User: A glutamate set beside a phenylalanine marks the site where a nanobody is modelled on its target, bacterial 2-C-methyl-D-erythritol 2,4-cyclodiphosphate synthase.

Target: MVRTGIGWDVHPLVEGAELHLGCLHFPDAEKGLKGHSDADVVCHAICDALLGAAALGDIGDYFPDTDPEFEGCPGSKLLERVRDMVAEKGYRIVNVDCTVMSDAVRLGPKKKDMARTVASHLGLRPDEVCVKATTWEGHGAVGRGEVIACEAIATVRR

Starting nanobody: QVQLVESGGGLVQAGDSLRLACAASGITSLLYTLGWFRQAPGKEREYIARIGVLTDKTYYADSVKGRYTISRDNAKNTAYLQMNSLKPEDTANYYCAARVKPRTGDRPSDYDYWGQGTQVTVSS

Computed backbone of the complex, before any changes:
Amino acid sequence: MVRTGIGWDVHPLVEGAELHLGCLHFPDAEKGLKGHSDADVVCHAICDALLGAAALGDIGDYFPDTDPEFEGCPGSKLLERVRDMVAEKGYRIVNVDCTVMSDAVRLGPKKKDMARTVASHLGLRPDEVCVKATTWEGHGAVGRGEVIACEAIATVRR
Amino acid sequence: QVQLVESGGGLVQAGDSLRLACAASGITSLLYTLGWFRQAPGKEREYIARIGVLTDKTYYADSVKGRYTISRDNAKNTAYLQMNSLKPEDTANYYCAARVKPRTGDRPSDYDYWGQGTQVTVSS
């Protein structure tokens, strides 16, 4: 039996914040993401996709943004917890695919590293995670550099 | 289904230190919080300290602040309570507790699993 889930997330891109994407830190970035945990929008979207595929709910059910315990929590720890929750439900992760949407941050050179790092935390081979990047062609909040968004899909099986 | 086993209790003199351990087993991937409570004879269980499993953030009751330290070894699924400058009023049965839900309260009813307790006796 094969099941699919989707997830997406968006976070404001602001001065003075750190930038984490796909479990990678971007220390030279002029702006970073504001949000719950370390605000890693890639990890959050993937968590939602995995939870959806297993019919476990969404990331807010397990990591509420109102709980100060998760402030600063690395996205990698959220991925690993969700991996274990999916396994406890009796599913195995088949693959993850995602698209990171940003006009403000150059992601091309980092896509393979993000995929490998995410795969490591999910217990997957590198070719079982794909990270894609696109702009919004200067349009909308993404195009104006106000936010970074990510959409993810995950496949699980029993 | 989480099992908690406390160890490290005993008889000590006032001013001594003691280190308690709480080993967690079972489905430990669902743990949110490990905490310590104590219960003196004739009293209700008293919250002592807790540590967040994902973040290792620590919180302490005012009664033990500055004297007790909670810590965790993730590899062993074990929480520790270091108790310094012990006083006779610290004499109690010490319980490890765990919660598997994102809760913020520190009452016994906010915890889902309990150990059997380990006795700490501090002589004057």

How do they meet?

Advisor: Every structure and binding outcome here is computed, not measured. With each chain numbered sequentially, not by an antibody scheme, the nanobody's CDR2 loop covers target Glu69 and Phe70. CDR1 reaches target Tyr62, Arg81 and Glu88, and CDR3 touches target Pro64. Each step makes substitutions in the parent sequence, the best nanobody so far, and is compared with it.

User: What does L31D+L54F+P102A do?

Advisor: The backbone of binder Leu31 hydrogen-bonds to target Arg81. Binder Leu54 rests against target Phe63, Phe70, Cys73 and Arg81, and binder Pro102 against target Pro64. Predicted affinity falls sharply. No reliable pose emerges, and the three effects cannot be separated.

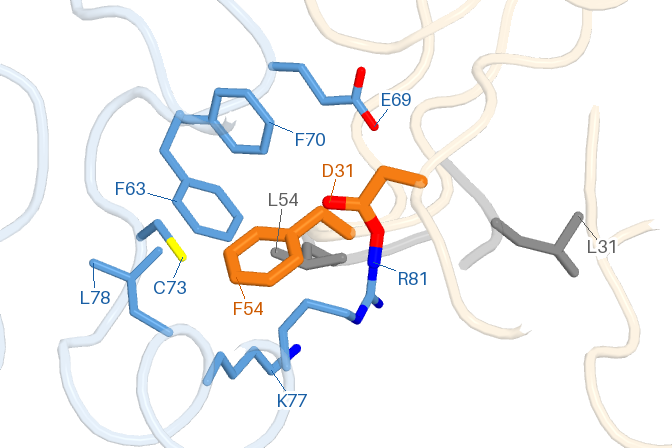
L54F and L31D, with old side chains gray, new ones orange and target residues, including Phe63, Phe70 and Arg81, blue. In every panel, a dashed line is a polar contact in that particular model; the text goes by what most predictions agree on, which may be fewer bonds.

User: And G52F?

Advisor: Gly52, in CDR2, makes a backbone hydrogen bond to target Glu69. The substitution is predicted to be beneficial and is kept. The new ring lies against target Glu69 and Phe70, probably burying enough surface to outweigh the hydrogen bonds lost here and at binder Leu54, Thr55 and Lys57.

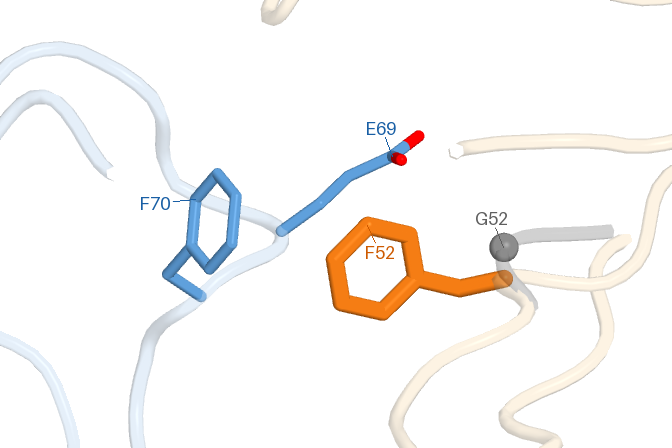
G52F beside target Glu69 and Phe70.

User: What about S29E in CDR1?

Advisor: Binder Ser29 hydrogen-bonds to target Glu88 and, through its backbone, to target Arg81. Predicted affinity is lower, so serine stays. The glutamate finds no stable partner, although binder Leu30 and Leu54 gain packing. Repulsion from target Asp84 and Glu88 is a plausible cause.

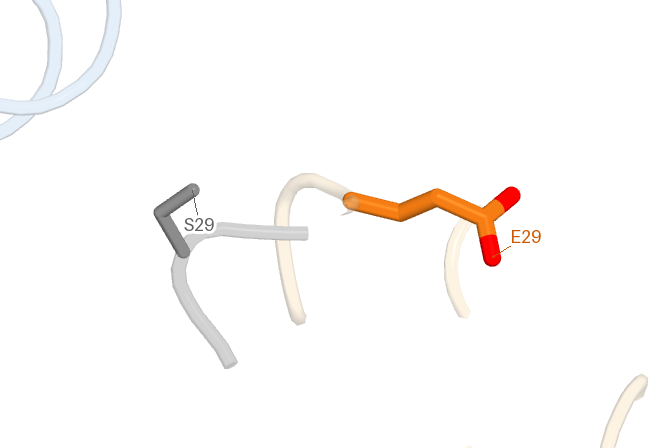
S29E, with the old binder laid onto the new pose and no target residue close enough to draw.

User: How does L31Q fare?

Advisor: Binder Leu31 offers its backbone to target Arg81. Glutamine is predicted to be strongly deleterious, leaving the nanobody without a dependable placement. A backbone bond does not explain this, since glutamine could make it too.

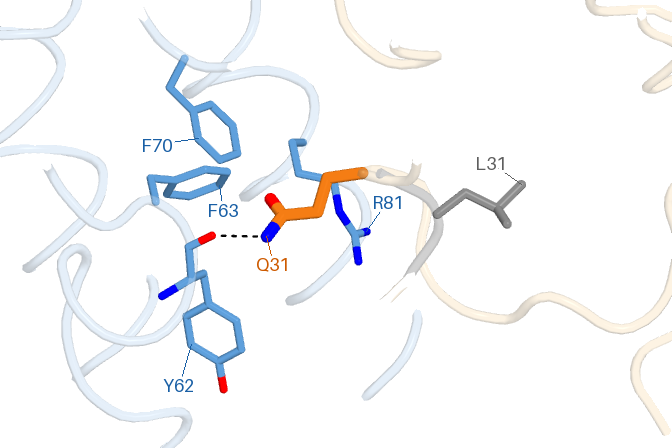
L31Q near target Tyr62, Phe63, Phe70 and Arg81.

User: What happens with Y32I+T33Y+T104Y?

Advisor: In CDR1, Tyr32 contacts target Tyr62 and Phe70 and bonds to the former's backbone, while Thr33 hydrogen-bonds to target Glu69. Thr104 of CDR3 grazes target Asp67, Pro68 and Glu69. Predicted affinity falls steeply, and the pose is uncertain. Removing one ring or crowding in the others could be responsible.

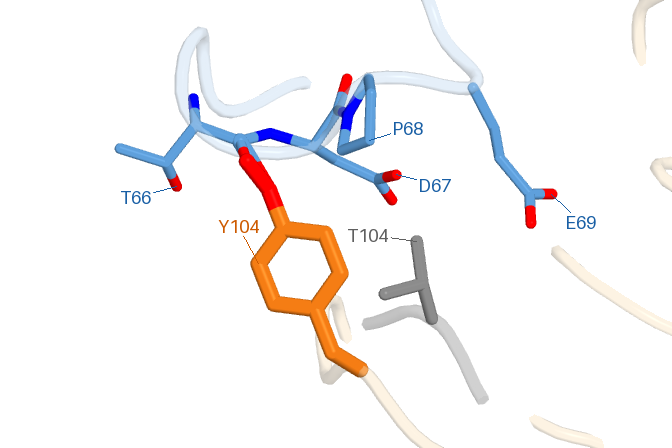
T104Y beside target Asp67, Pro68 and Glu69.

User: And F52R?

Advisor: Binder Phe52 covers target Glu69 and Phe70. With arginine, predicted affinity is much lower, and no convincing complex forms. Despite the nearby glutamate, a long charged side chain may be hard to bury against target Phe70.

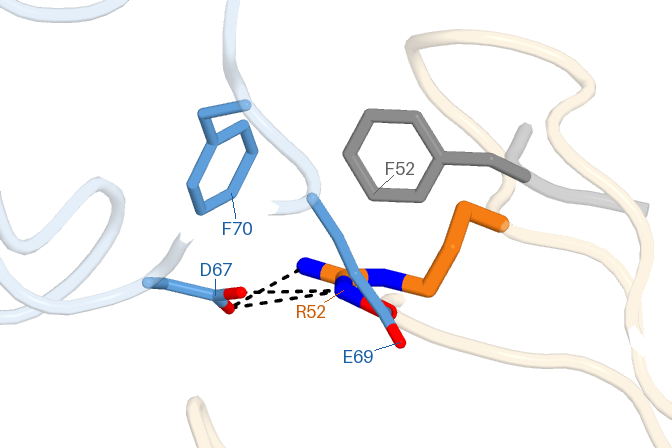
F52R with target Asp67, Glu69 and Phe70.

User: What comes of I27N+L31W+L54F?

Advisor: Binder Ile27 only brushes target Glu88, Leu31 has its backbone bond to target Arg81, and Leu54 sits among target Phe63, Phe70, Cys73 and Arg81. Predicted affinity rises, and all three substitutions join the parent sequence.

Binder Asn27 now hydrogen-bonds to target Glu88 in place of binder Ser29, and Trp31 keeps the backbone bond. Binder Phe54 extends leucine's contacts to target Lys77 and Leu78, perhaps filling the hollow more fully, though no substitution can be credited alone. L54F also appears in the first step, so that loss probably reflects its companions or the different parent sequence.

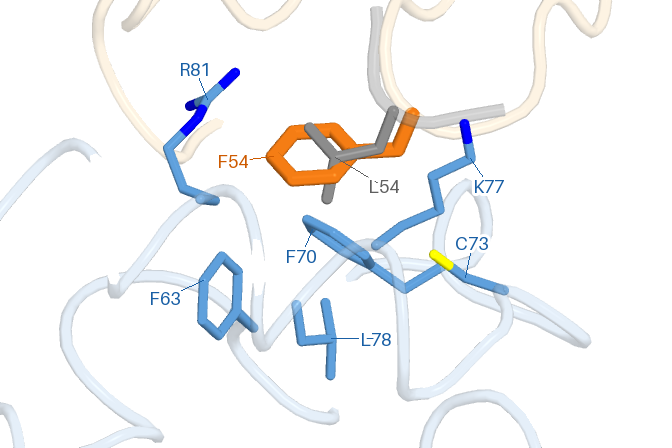
L54F among target Phe63, Phe70, Cys73, Lys77, Leu78 and Arg81.

User: How about N27K+F52Y+R99K?

Advisor: Binder Asn27 bonds to target Glu88, Phe52 lies on target Glu69 and Phe70, and CDR3's Arg99 forms a salt bridge with that same Glu69. The combination is predicted to be highly deleterious. Two changes look conservative, but without a trustworthy pose the cause stays open.

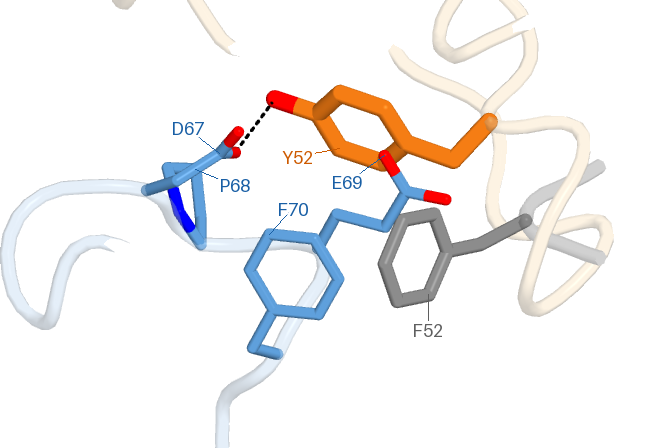
F52Y near target Asp67, Pro68, Glu69 and Phe70.

User: What does Y32F+F52I+F54V give?

Advisor: All three binder rings touch target Phe70, and Tyr32 also bonds to the backbone of target Tyr62. Predicted affinity falls a long way, with no settled binding mode. Losing a hydroxyl and shrinking two rings plausibly costs both that bond and packing.

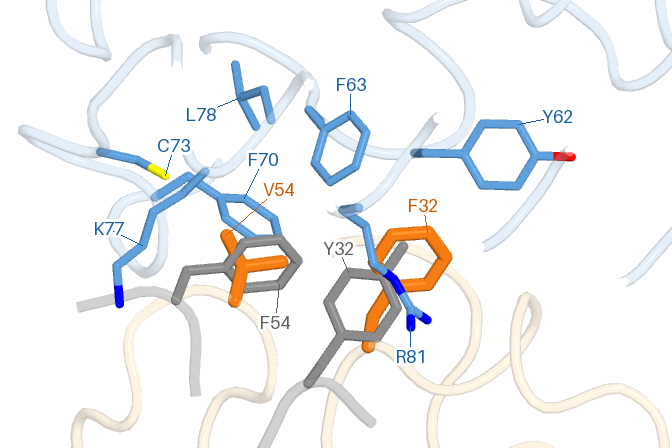
F54V and Y32F amid target residues including Tyr62, Phe63 and Phe70.

User: And Y32D+R50I+F54Y?

Advisor: Binder Tyr32 and Phe54 both meet target Phe70, while Arg50 of CDR2 pairs with target Glu69. Predicted affinity is far lower, and the complex is poorly defined. A charge or hydroxyl in the nonpolar patch could be costly, as could removing the salt bridge.

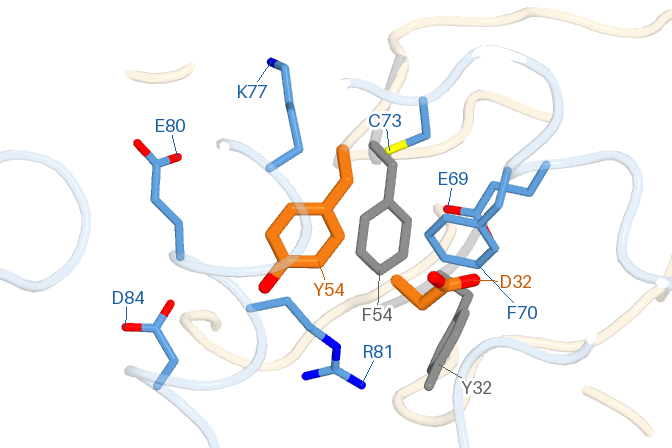
F54Y and Y32D with target residues including Glu69, Phe70 and Arg81.

User: What about L30D+T33R+F52N?

Advisor: Binder Leu30 touches target Met85 and makes a backbone bond to target Arg81. Binder Thr33 skims target Glu69, which binder Phe52 covers along with target Phe70. This step is predicted to be severely deleterious. No clear pose results, possibly because polar groups replace two nonpolar contacts.

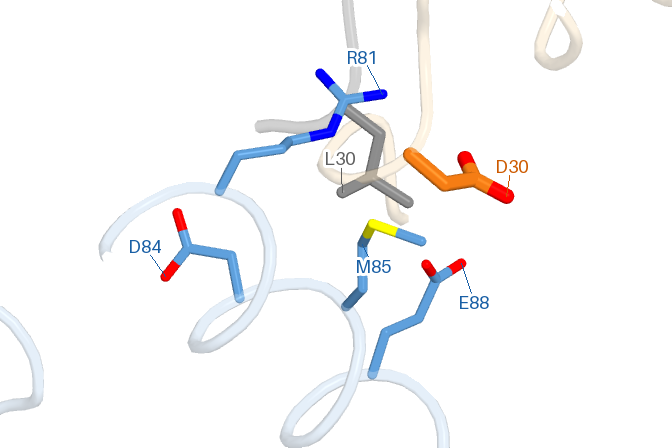
L30D beside target Arg81, Asp84, Met85 and Glu88.

User: How does F52Y+Y59G+P102N fare?

Advisor: Binder Phe52 and Tyr59 lean on target Glu69, and Pro102 on target Tyr62 and Pro64. Predicted affinity falls heavily, and the nanobody cannot be placed reliably. Adding glycine and removing proline may loosen the loops as well as reduce packing.

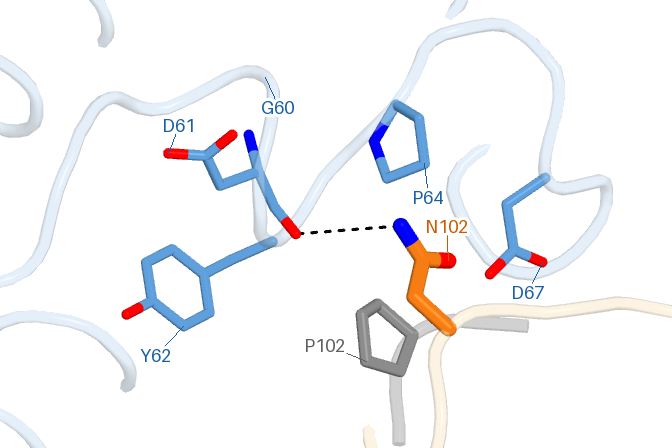
P102N near target Asp61, Tyr62 and Pro64.

User: And W31I+F52A+T104R?

Advisor: Binder Trp31 holds the backbone bond to target Arg81, Phe52 covers target Glu69 and Phe70, and Thr104 hydrogen-bonds to target Asp67 and Glu69. The result is much lower predicted affinity, with the new contacts unresolved. Losing two aromatic side chains may contribute, as may arginine's bulk.

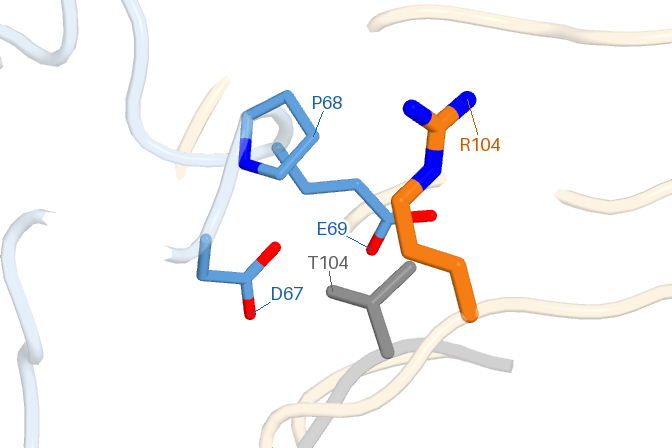
T104R beside target Asp67, Pro68 and Glu69.

User: What happens with V53T+Y59F+T104S?

Advisor: Binder Val53 scarcely reaches target Arg81, Tyr59 rests on target Glu69, and Thr104 bonds to target Asp67 and Glu69. Predicted affinity is higher, making this the parent sequence.

Binder Thr53 hydrogen-bonds to target Arg81, Phe59 retains the packing, and Ser104 keeps only the bond to target Asp67. Elsewhere, binder Thr33 regains its bond to target Glu69, while Ser29 loses its own to target Arg81. Threonine adds a hydroxyl within valine's shape, which may help, though its effect is not isolated.

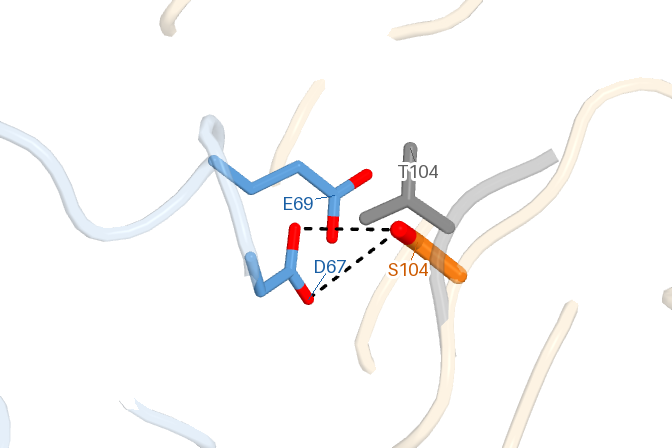
T104S with target Asp67 and Glu69.

User: What does F52A+F59Y+S104R do?

Advisor: Binder Phe52 and Phe59 press on target Glu69, and Ser104 bonds to target Asp67. Predicted affinity falls greatly, and no credible pose remains. Earlier parent sequences tolerate Tyr59, so suspicion rests more on the other two substitutions.

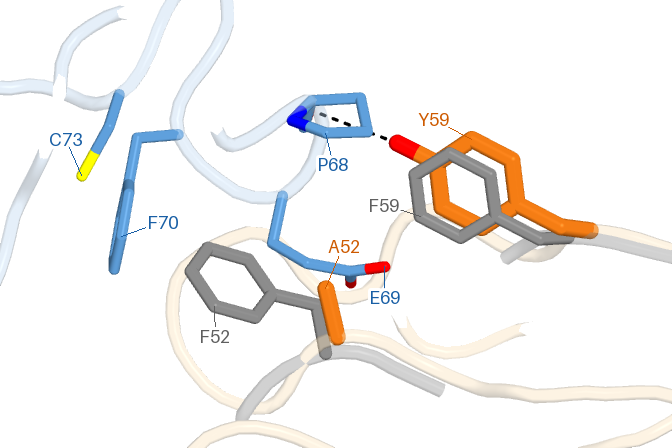
F52A and F59Y near target Pro68, Glu69, Phe70 and Cys73.

User: How about F52Y+F59V+R103K?

Advisor: The same two binder rings flank target Glu69, while Arg103 of CDR3 lightly touches target Pro64. The set is predicted to be strongly deleterious, with an undetermined pose. Every step containing F52Y fares badly, hinting that the hydroxyl fits poorly, but it never appears alone.

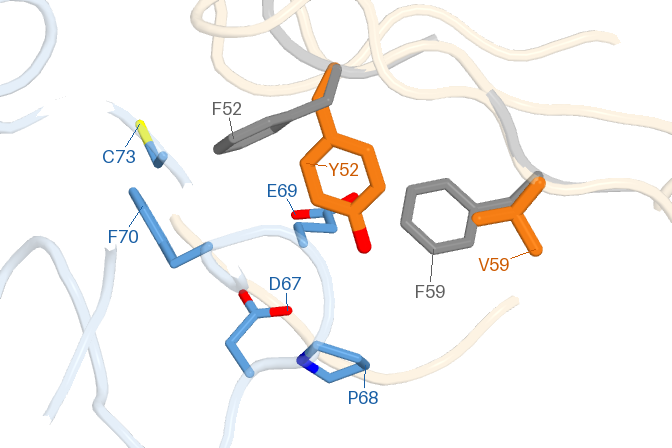
F52Y and F59V laid onto the earlier design's pose, near target Glu69 and Phe70.

User: And N27L+R50G+P102K?

Advisor: Binder Asn27 bonds to target Glu88, Arg50 pairs with target Glu69, and Pro102 sits against target Asp61 and Tyr62. Predicted affinity is far lower. None of the new residues holds a lasting contact, and the nanobody shifts: its Trp31 settles onto target Phe63, Phe70 and Arg81, while its Leu30 leaves target Arg81, Asp84 and Met85. Together, the replaced residues probably help fix the orientation.

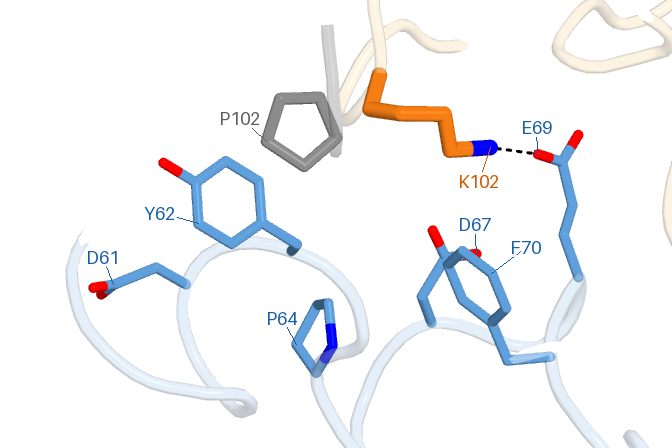
P102K with target residues including Asp61, Tyr62 and Pro64.

User: Which design is best overall?

Advisor: The one carrying I27N+L31W+G52F+V53T+L54F+Y59F+T104S, whose predicted affinity is far higher than the starting nanobody's.

Final nanobody: QVQLVESGGGLVQAGDSLRLACAASGNTSLWYTLGWFRQAPGKEREYIARIFTFTDKTFYADSVKGRYTISRDNAKNTAYLQMNSLKPEDTANYYCAARVKPRSGDRPSDYDYWGQGTQVTVSS

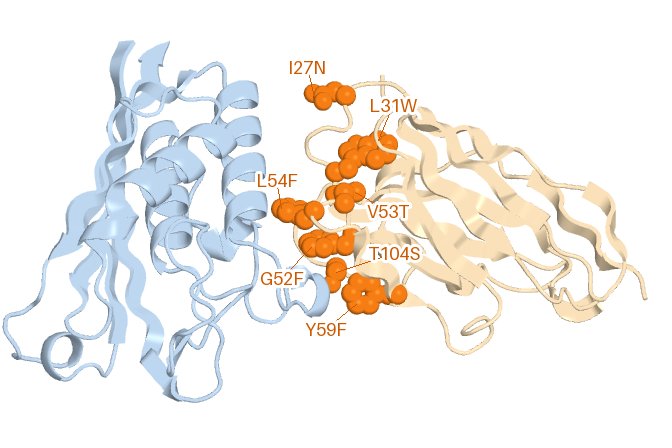
The whole final complex, with the target pale blue, the binder pale orange and side chains that differ from the start as orange spheres.

User: What does this target want from a binder?

Advisor: The predictions favor aromatic packing around target Phe70, supplied by binder Tyr32, Phe52 and Phe54. Only Phe52 has its benefit shown by a single substitution. Target Glu69 takes salt bridges from binder Arg50 and Arg99, a hydrogen bond from Thr33 and packing from Phe52 and Phe59.

Around that core, the predictions favor small, neutral polar groups: binder Asn27 for target Glu88, Thr53 for target Arg81 and Ser104 for target Asp67. Binder Leu30 and Pro102 add nonpolar contact at the edges, and the backbones of Leu30 and Trp31 hold target Arg81.

The clearest things to avoid in the binder are glutamate at 29, glutamine at 31 and arginine at 52. With less certainty, because the substitutions come in groups, the predictions also disfavor shrinking the core rings, tyrosine at 52 or 54, bulky residues at 104, and replacing the arginines that pair with target Glu69.